A nanobody against a putative FMN-binding protein from Campylobacterales

A phenylalanine in a loop of the target, a putative FMN-binding protein from Campylobacterales, lay against a tyrosine, a leucine and a tryptophan of the starting nanobody. Much of the remaining site consisted of strands bearing alanine, valine, leucine and isoleucine, mixed with polar and charged residues.

Target sequence: MISEKLKSVMQKEGAVAIVAQGKNFPHVVNTWHSYVTLNDDYLILPVAGMNTMEEALANDNRVLVTVGSKEVEGLHGEGAGFLLNGNATIVYEGDECDHMKANFPWARAVMKIAIKDFIQTT

Starting nanobody: EVQLVESGGGLVQPGRSLTLSCAASGFTLSGYLAGWYRQAPGKQRELVAAILVQYPFYADSVKGRFTISRDNAKNSIYLQMNSLRPEDTALYYCAALDVFTLPVYWGQGTQVTVSS

Backbone model:
Amino acid sequence: MISEKLKSVMQKEGAVAIVAQGKNFPHVVNTWHSYVTLNDDYLILPVAGMNTMEEALANDNRVLVTVGSKEVEGLHGEGAGFLLNGNATIVYEGDECDHMKANFPWARAVMKIAIKDFIQTT
Amino acid sequence: EVQLVESGGGLVQPGRSLTLSCAASGFTLSGYLAGWYRQAPGKQRELVAAILVQYPFYADSVKGRFTISRDNAKNSIYLQMNSLRPEDTALYYCAALDVFTLPVYWGQGTQVTVSS
């Protein structure tokens, strides 16, 4: 499912944008590649407080996630980027949350994003 | 310099269709979260539809009736509005959002009036 190129991008630092629908305007939060763990079928990342994001996800839990690194060869040379389409949930307790809080003491919860598909954008 | 220009608004009867167009100049729209917003008199501006790359979002009130699309060669987005209702009457704005820096570019708006 997940390509080797996408795995390579996630092993380099970069900015992440997570886009959810919202009632009146799209809701966007940013984080870093280094905070995000990519598994074969989901992303998991720490969150501190995302009341507006939680409300958006209750309405429609679909999210779009952008990732990218100039250190990975892309479609037209230097720099590869991807857009991931998935569904997000926020989990406040359990082993994954405990492990996340050990690495990121400021985290209140974890966000899990089940990956439906993705495309290489650059 | 940077502009978004909407077109295609007008007066139509309920049940009919319109297509709105938005052309960008001064920047490349394909890297942005681009979309359509509307504002009826006395109401807040609300999202109608947005698209990032090939993935659309839709307000619940327009799902199944409206379709957003993008033509990167023309640096444009479109909104196909089918089965129009009087409640769709509003000033429709094109907007583009950079998801990392969050500047929003807005168009001037195009009026859509649905009335018998």

All structures and effects on binding were computed with a model, and none was measured. A script chose the replacements, making each design from the running best. Residues are numbered sequentially along each chain, without an antibody numbering scheme.

The first design combined F57Q in CDR2 with V99G in CDR3. Binder Phe57 had touched target Val19, Ala20, Gln21, Arg62 and Leu64, while binder Val99 had met target Ala17, Val19 and Val28 and hydrogen-bonded through its backbone to Asn30. With these replacements, the binder was predicted to rank far below the running best. No reliable pose emerged, perhaps because both changes removed nonpolar surface.

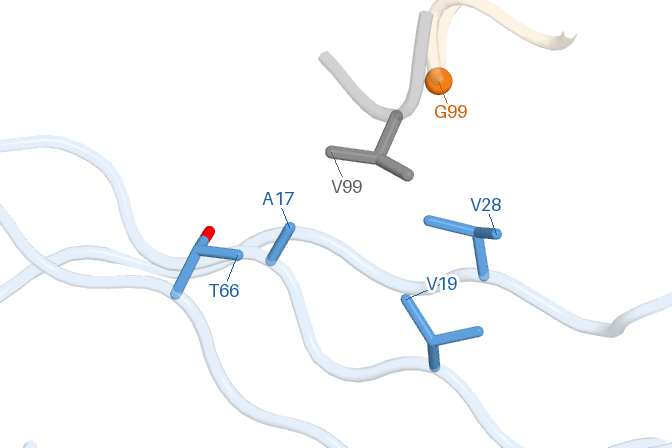
V99G laid onto the earlier pose near target Ala17, Val19 and Val28, with the old side chain gray, the new one orange and target residues blue. Dashes in these pictures mark polar contacts in a single prediction; only those that persist from model to model count as bonds in the text.

L52I and F57I changed two binder residues that shared target Leu64, with Leu52 also touching target Leu83. The pair pushed predicted binding sharply downward and left the binder's placement uncertain. Both positions remained hydrophobic, so shape may have mattered: isoleucine branches closer to the backbone than either original residue.

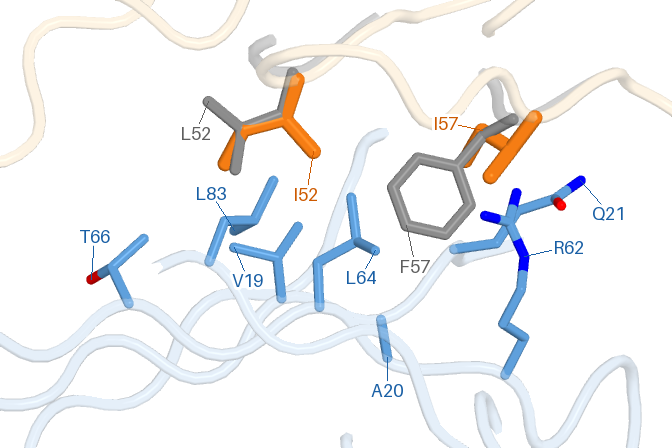
F57I and L52I laid onto the earlier pose near target Val19, Leu64 and Leu83.

L52R altered the same leucine, while F100Y added a hydroxyl to a binder ring resting on target Ala15, Val16 and Ala17. Together they were expected to weaken the complex greatly. No dependable structure was obtained. A charge beside the target's leucines was a plausible cause, although this design did not separate the replacements.

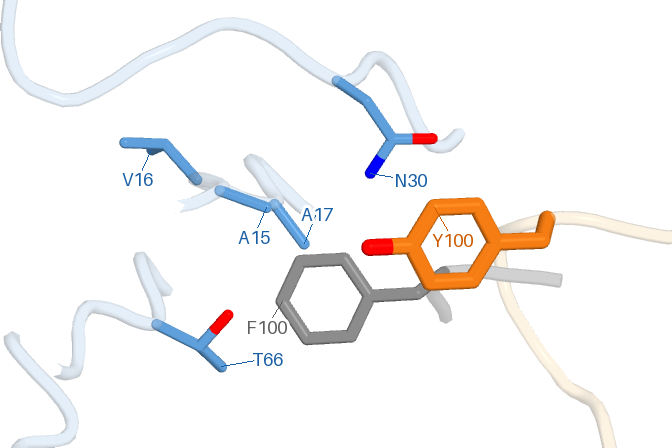
F100Y laid onto the earlier pose near target Ala15, Val16 and Ala17.

F57E and F100V replaced the binder rings lying against target Val19 and Ala17, respectively. This binder was a much weaker predicted hit than the running best and could not be placed with confidence. Glutamate probably suited its partly nonpolar surroundings poorly, and valine may have been too short to stand in for a ring.

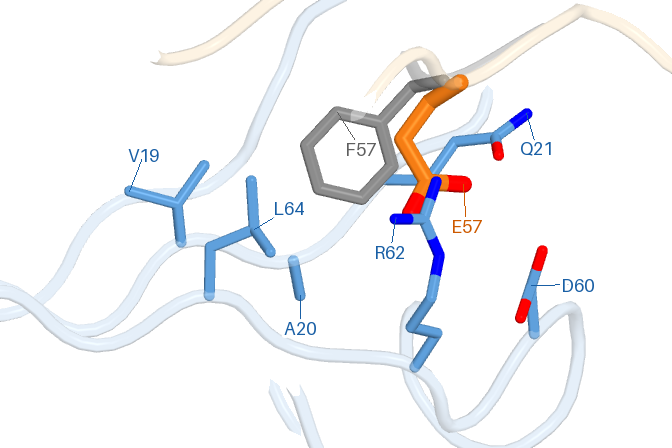
F57E laid onto the earlier pose near target Val19, Gln21, Asp60 and Arg62.

Q54L changed a binder glutamine touching target Ile119, and F100W enlarged the ring over target Ala15 to Ala17. The computed effect was strongly unfavorable. The pose was too uncertain to explain it, though tryptophan may have been too broad for that strand surface.

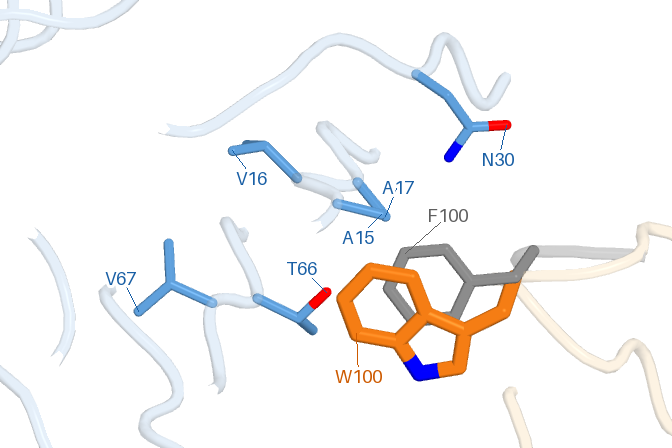
F100W with target Ala15, Ala17, Asn30 and Thr66.

F100N put a small amide in place of that ring, and L102V shortened a binder leucine resting on target Val28. With both, the binder likely ranked far below the running best. The model found no convincing arrangement, possibly because CDR3 had lost too much hydrophobic surface.

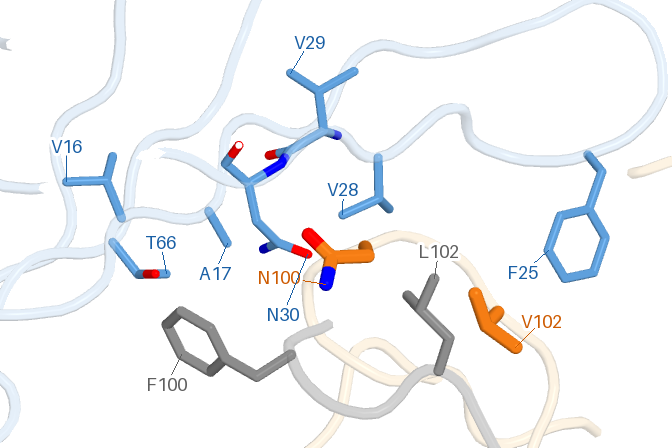
F100N and L102V laid onto the earlier pose near target Val16, Ala17 and Val28.

Next came V53Y and F57M. Binder Val53 had touched target Leu83, Ile119 and Thr121, and binder Phe57 the patch around target Val19 and Leu64. The pair pushed predicted binding upward, and this design became the running best. Binder Tyr53 kept the valine's partners, whereas Met57 touched only target Gln21. The tyrosine may have covered its patch more fully, but neither replacement was tested alone.

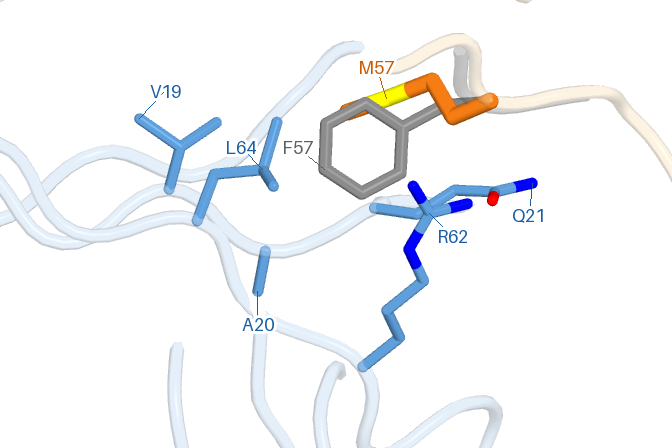
F57M with target Val19, Gln21, Arg62 and Leu64.

L52G removed the binder side chain lying on target Leu64 and Leu83, and P56E replaced a proline whose backbone hydrogen-bonded to target Arg62. The complex was expected to be much weaker, and no trustworthy pose remained. Gaining a glycine and losing a proline could have loosened CDR2, besides sacrificing the leucine's packing.

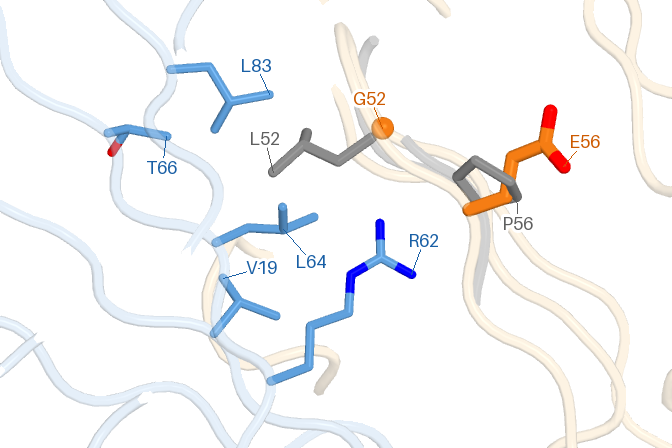
L52G and P56E laid onto the earlier pose near target Arg62, Leu64 and Leu83.

M57F restored the ring where methionine had touched target Gln21, and V99F enlarged the binder valine beside target Ala17 and Val19. The result was a far weaker predicted hit than the running best, with no settled pose. Since the starting binder had accommodated Phe57, crowding at position 99 seemed the likelier cause.

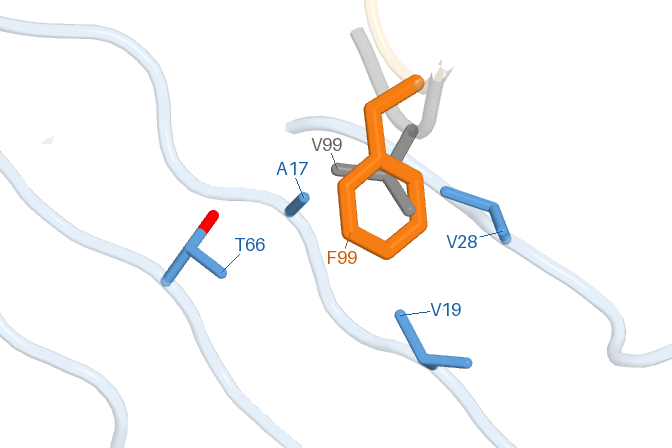
V99F with target Ala17, Val19, Val28 and Thr66.

Y55W was paired with V104T. Binder Tyr55 had lain against target Leu64, Leu83, Asn85, Asp117 and Ile119, hydrogen-bonding to Asp117, and binder Val104 had touched target Phe25, the loop phenylalanine. The modelled effect was unfavorable. Binder Trp55 reached target Leu84 but lost Ile119 and the hydrogen bond, and binder Thr104 only grazed target Phe25. Elsewhere, binder Leu47 traded target Gln21 for Pro26, and binder Val99 left target Val19. The new contacts apparently did not repay the losses.

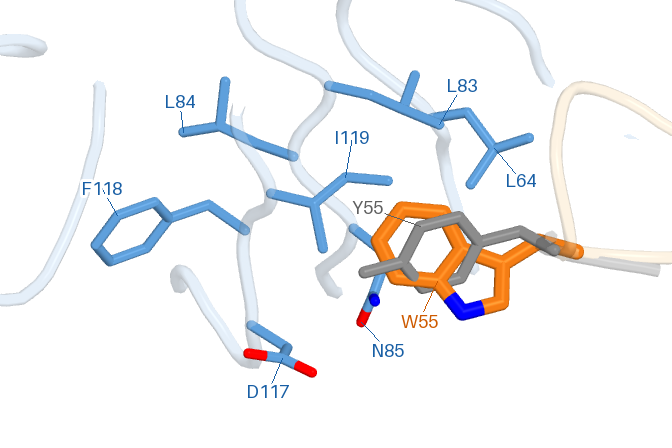
Y55W with target Leu64, Leu83, Asn85 and Asp117.

L33Y enlarged a CDR1 residue touching target Pro26, while Y53T shrank the one covering target Leu83, Ile119 and Thr121. With these, the binder was predicted to rank far below the running best. Its position was unresolved, leaving both crowding at the target loop and lost cover on the strands as possible reasons.

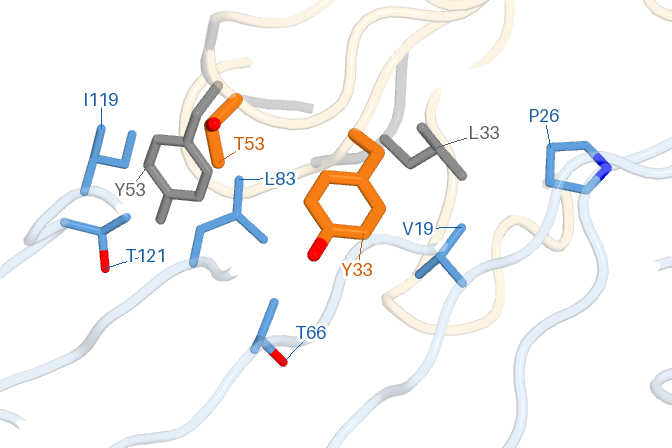
Y53T and L33Y laid onto the earlier pose near target Pro26, Leu83 and Ile119.

F100Y and V104Y placed two tyrosines in CDR3, where Phe100 had touched target Ala15 to Ala17 and Thr66, and binder Val104 had met target Phe25. They moved predicted binding upward and were carried forward. Binder Tyr100 kept the ring's packing and added hydrogen bonds to target Thr66 and to the backbones of Ala15 and Thr66. Binder Tyr104 stayed on target Phe25, now joined by framework Arg45, and framework Leu47 reached target Pro26. A hydroxyl with polar partners could have helped, as could fuller enclosure of the loop. The result also pointed to L52R as the problem in the earlier design containing F100Y.

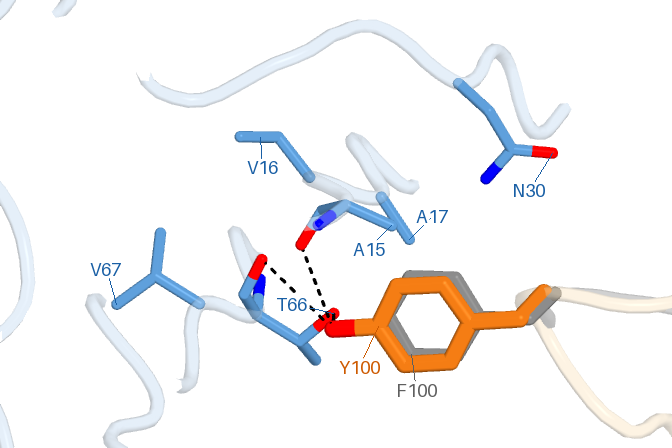
F100Y with target Ala15, Val16, Ala17 and Thr66.

Q54I and Y55V changed binder neighbors that both touched target Ile119, the tyrosine also bonding to target Asp117. They were expected to weaken the complex severely. Binder Ile54 kept its partner, and Val55 kept most of the tyrosine's but lost target Asp117. Binder Met57 gained target Leu64, yet binder Tyr53 and Arg45 lost target Ile119 and Phe25, respectively, and binder Lys63 approached the like charge of target Arg62. Valine's short reach and lack of a hydroxyl offered a likely explanation.

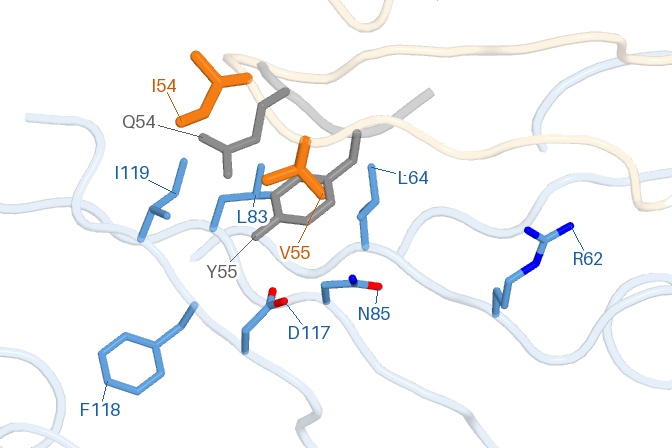
Y55V and Q54I with target Leu64, Asp117 and Ile119.

Y55F removed the binder hydroxyl beside target Asp117, and Y104R put a charged side chain where a ring had met target Phe25. This binder was a far weaker hit in the model, which gave it no reliable pose. The loss was consistent with a need for the hydrogen bond, although the arginine could also have been responsible.

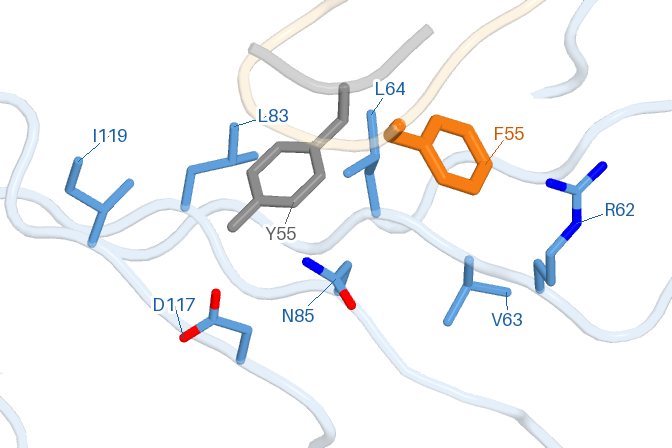
Y55F with target Leu83, Asn85, Asp117 and Ile119.

M57F and Y104V restored two starting residues. Binder Met57 had by then touched target Gln21 and Pro26, and binder Tyr104 target Phe25. The pair had essentially no predicted effect, and the running best was retained. Binder Phe57 met target Val19, Gln21, Arg62 and Leu64, and binder Val104 still met target Phe25, though the recent gains by framework Arg45 and Leu47 disappeared. This design differed from the start only by V53Y and F100Y, suggesting that those two together sufficed for the gain so far.

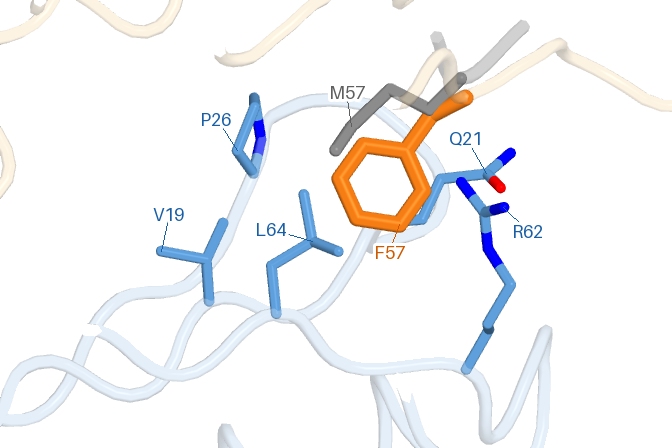
M57F with target Val19, Gln21, Pro26 and Leu64.

Q54I was then paired with P103Q. Binder Gln54 had rested on target Ile119, whereas binder Pro103 had no consistent partner. With these replacements, the binder was predicted to rank above the running best and took its place. Binder Ile54 stayed on target Ile119, binder Gln103 made no lasting contact, and binder Tyr100 lost its bond to the backbone of target Ala15. Isoleucine against isoleucine was a plausible hydrophobic match, but the contacts did not clearly explain the gain, and a change in CDR3 shape remained possible.

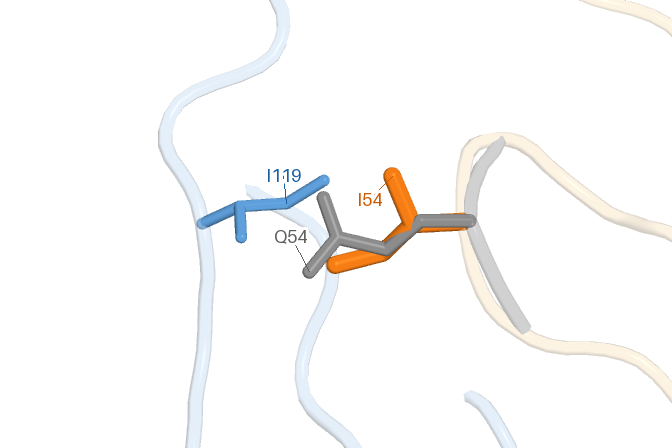
Q54I with target Ile119.

Y53K replaced the binder ring on target Leu83, Ile119 and Thr121, and L102G removed the side chain on target Val28. They drove predicted binding steeply downward. Binder Lys53 lost target Ile119, and binder Gly102 had no stable contact. Binder Val99 also lost its bond to target Asn30, while binder Tyr100 and Tyr104 left target Val16 and Phe25, respectively. The reduced packing seemed to have unsettled much of CDR3.

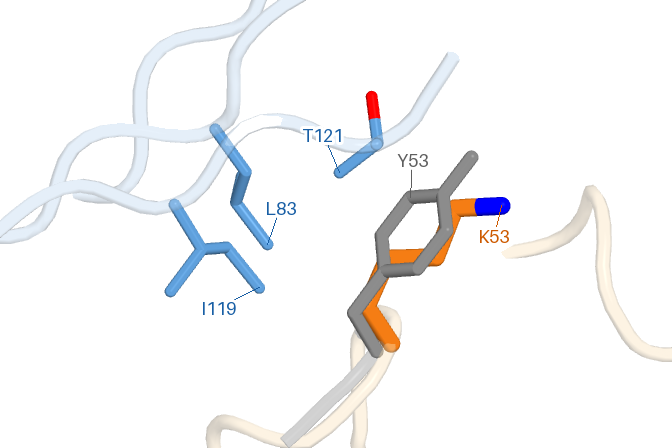
Y53K with target Leu83, Ile119 and Thr121.

Y53R changed the same binder ring, and Y100R replaced the tyrosine that covered target Ala15 to Ala17 and bonded to Thr66. A much weaker complex was expected. Binder Arg53 formed a salt bridge and a backbone hydrogen bond with target Asp117 and bonded to the backbone of Phe118, but binder Arg100 merely brushed target Thr121. Binder Val99 again lost its bond to target Asn30, and binder Tyr104 left target Phe25. The new polar links probably could not compensate for the lost packing.

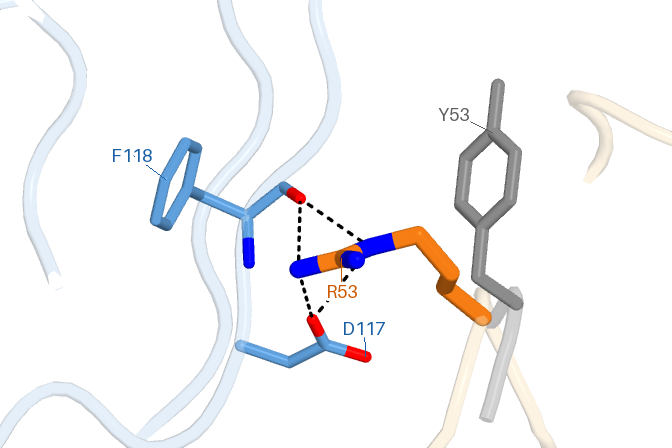
Y53R with target Asp117 and Phe118, the old binder laid onto the new pose.

The best design overall carried V53Y, Q54I, F57M, F100Y, P103Q and V104Y. It ranked far above the start in predicted binding, and its interface was modelled with confidence.

Final sequence: EVQLVESGGGLVQPGRSLTLSCAASGFTLSGYLAGWYRQAPGKQRELVAAILYIYPMYADSVKGRFTISRDNAKNSIYLQMNSLRPEDTALYYCAALDVYTLQYYWGQGTQVTVSS

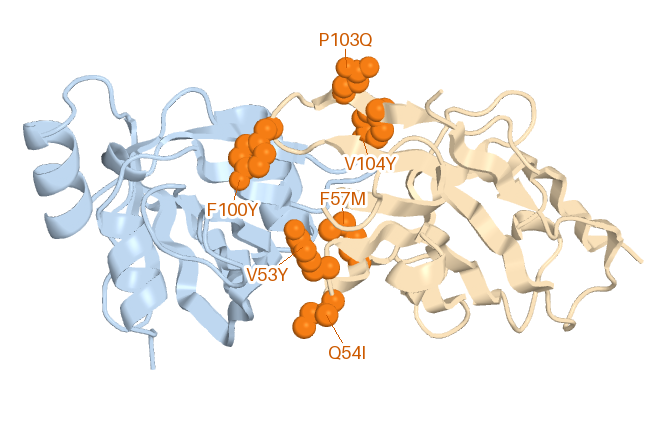
The final complex, with the target pale blue, the binder pale orange and side chains that differ from the start as orange spheres.

The predictions favored a binder that covered the target's nonpolar strands while meeting the polar groups among them. In CDR2, this meant Leu52 on target Leu64 and Leu83, a tyrosine at 53 over target Leu83, Ile119 and Thr121, and a tyrosine at 55 bonded to target Asp117. Binder position 57 accepted methionine or phenylalanine, and Ile54 was favored in company with Gln103. In CDR3, the preference was for a compact valine at 99, a tyrosine at 100 bonded to target Thr66, and a leucine at 102 on target Val28. Binder Tyr37, Trp106 and a tyrosine or valine at 104 surrounded target Phe25.

Because replacements came in pairs, the warnings against individual residues were tentative. The predictions argued against charges at binder positions 52, 53, 57, 100 and 104, glycine in place of a packing side chain, a bulky ring at 99, and the loss of either the tyrosine at 55 or the aromatic ring at 100.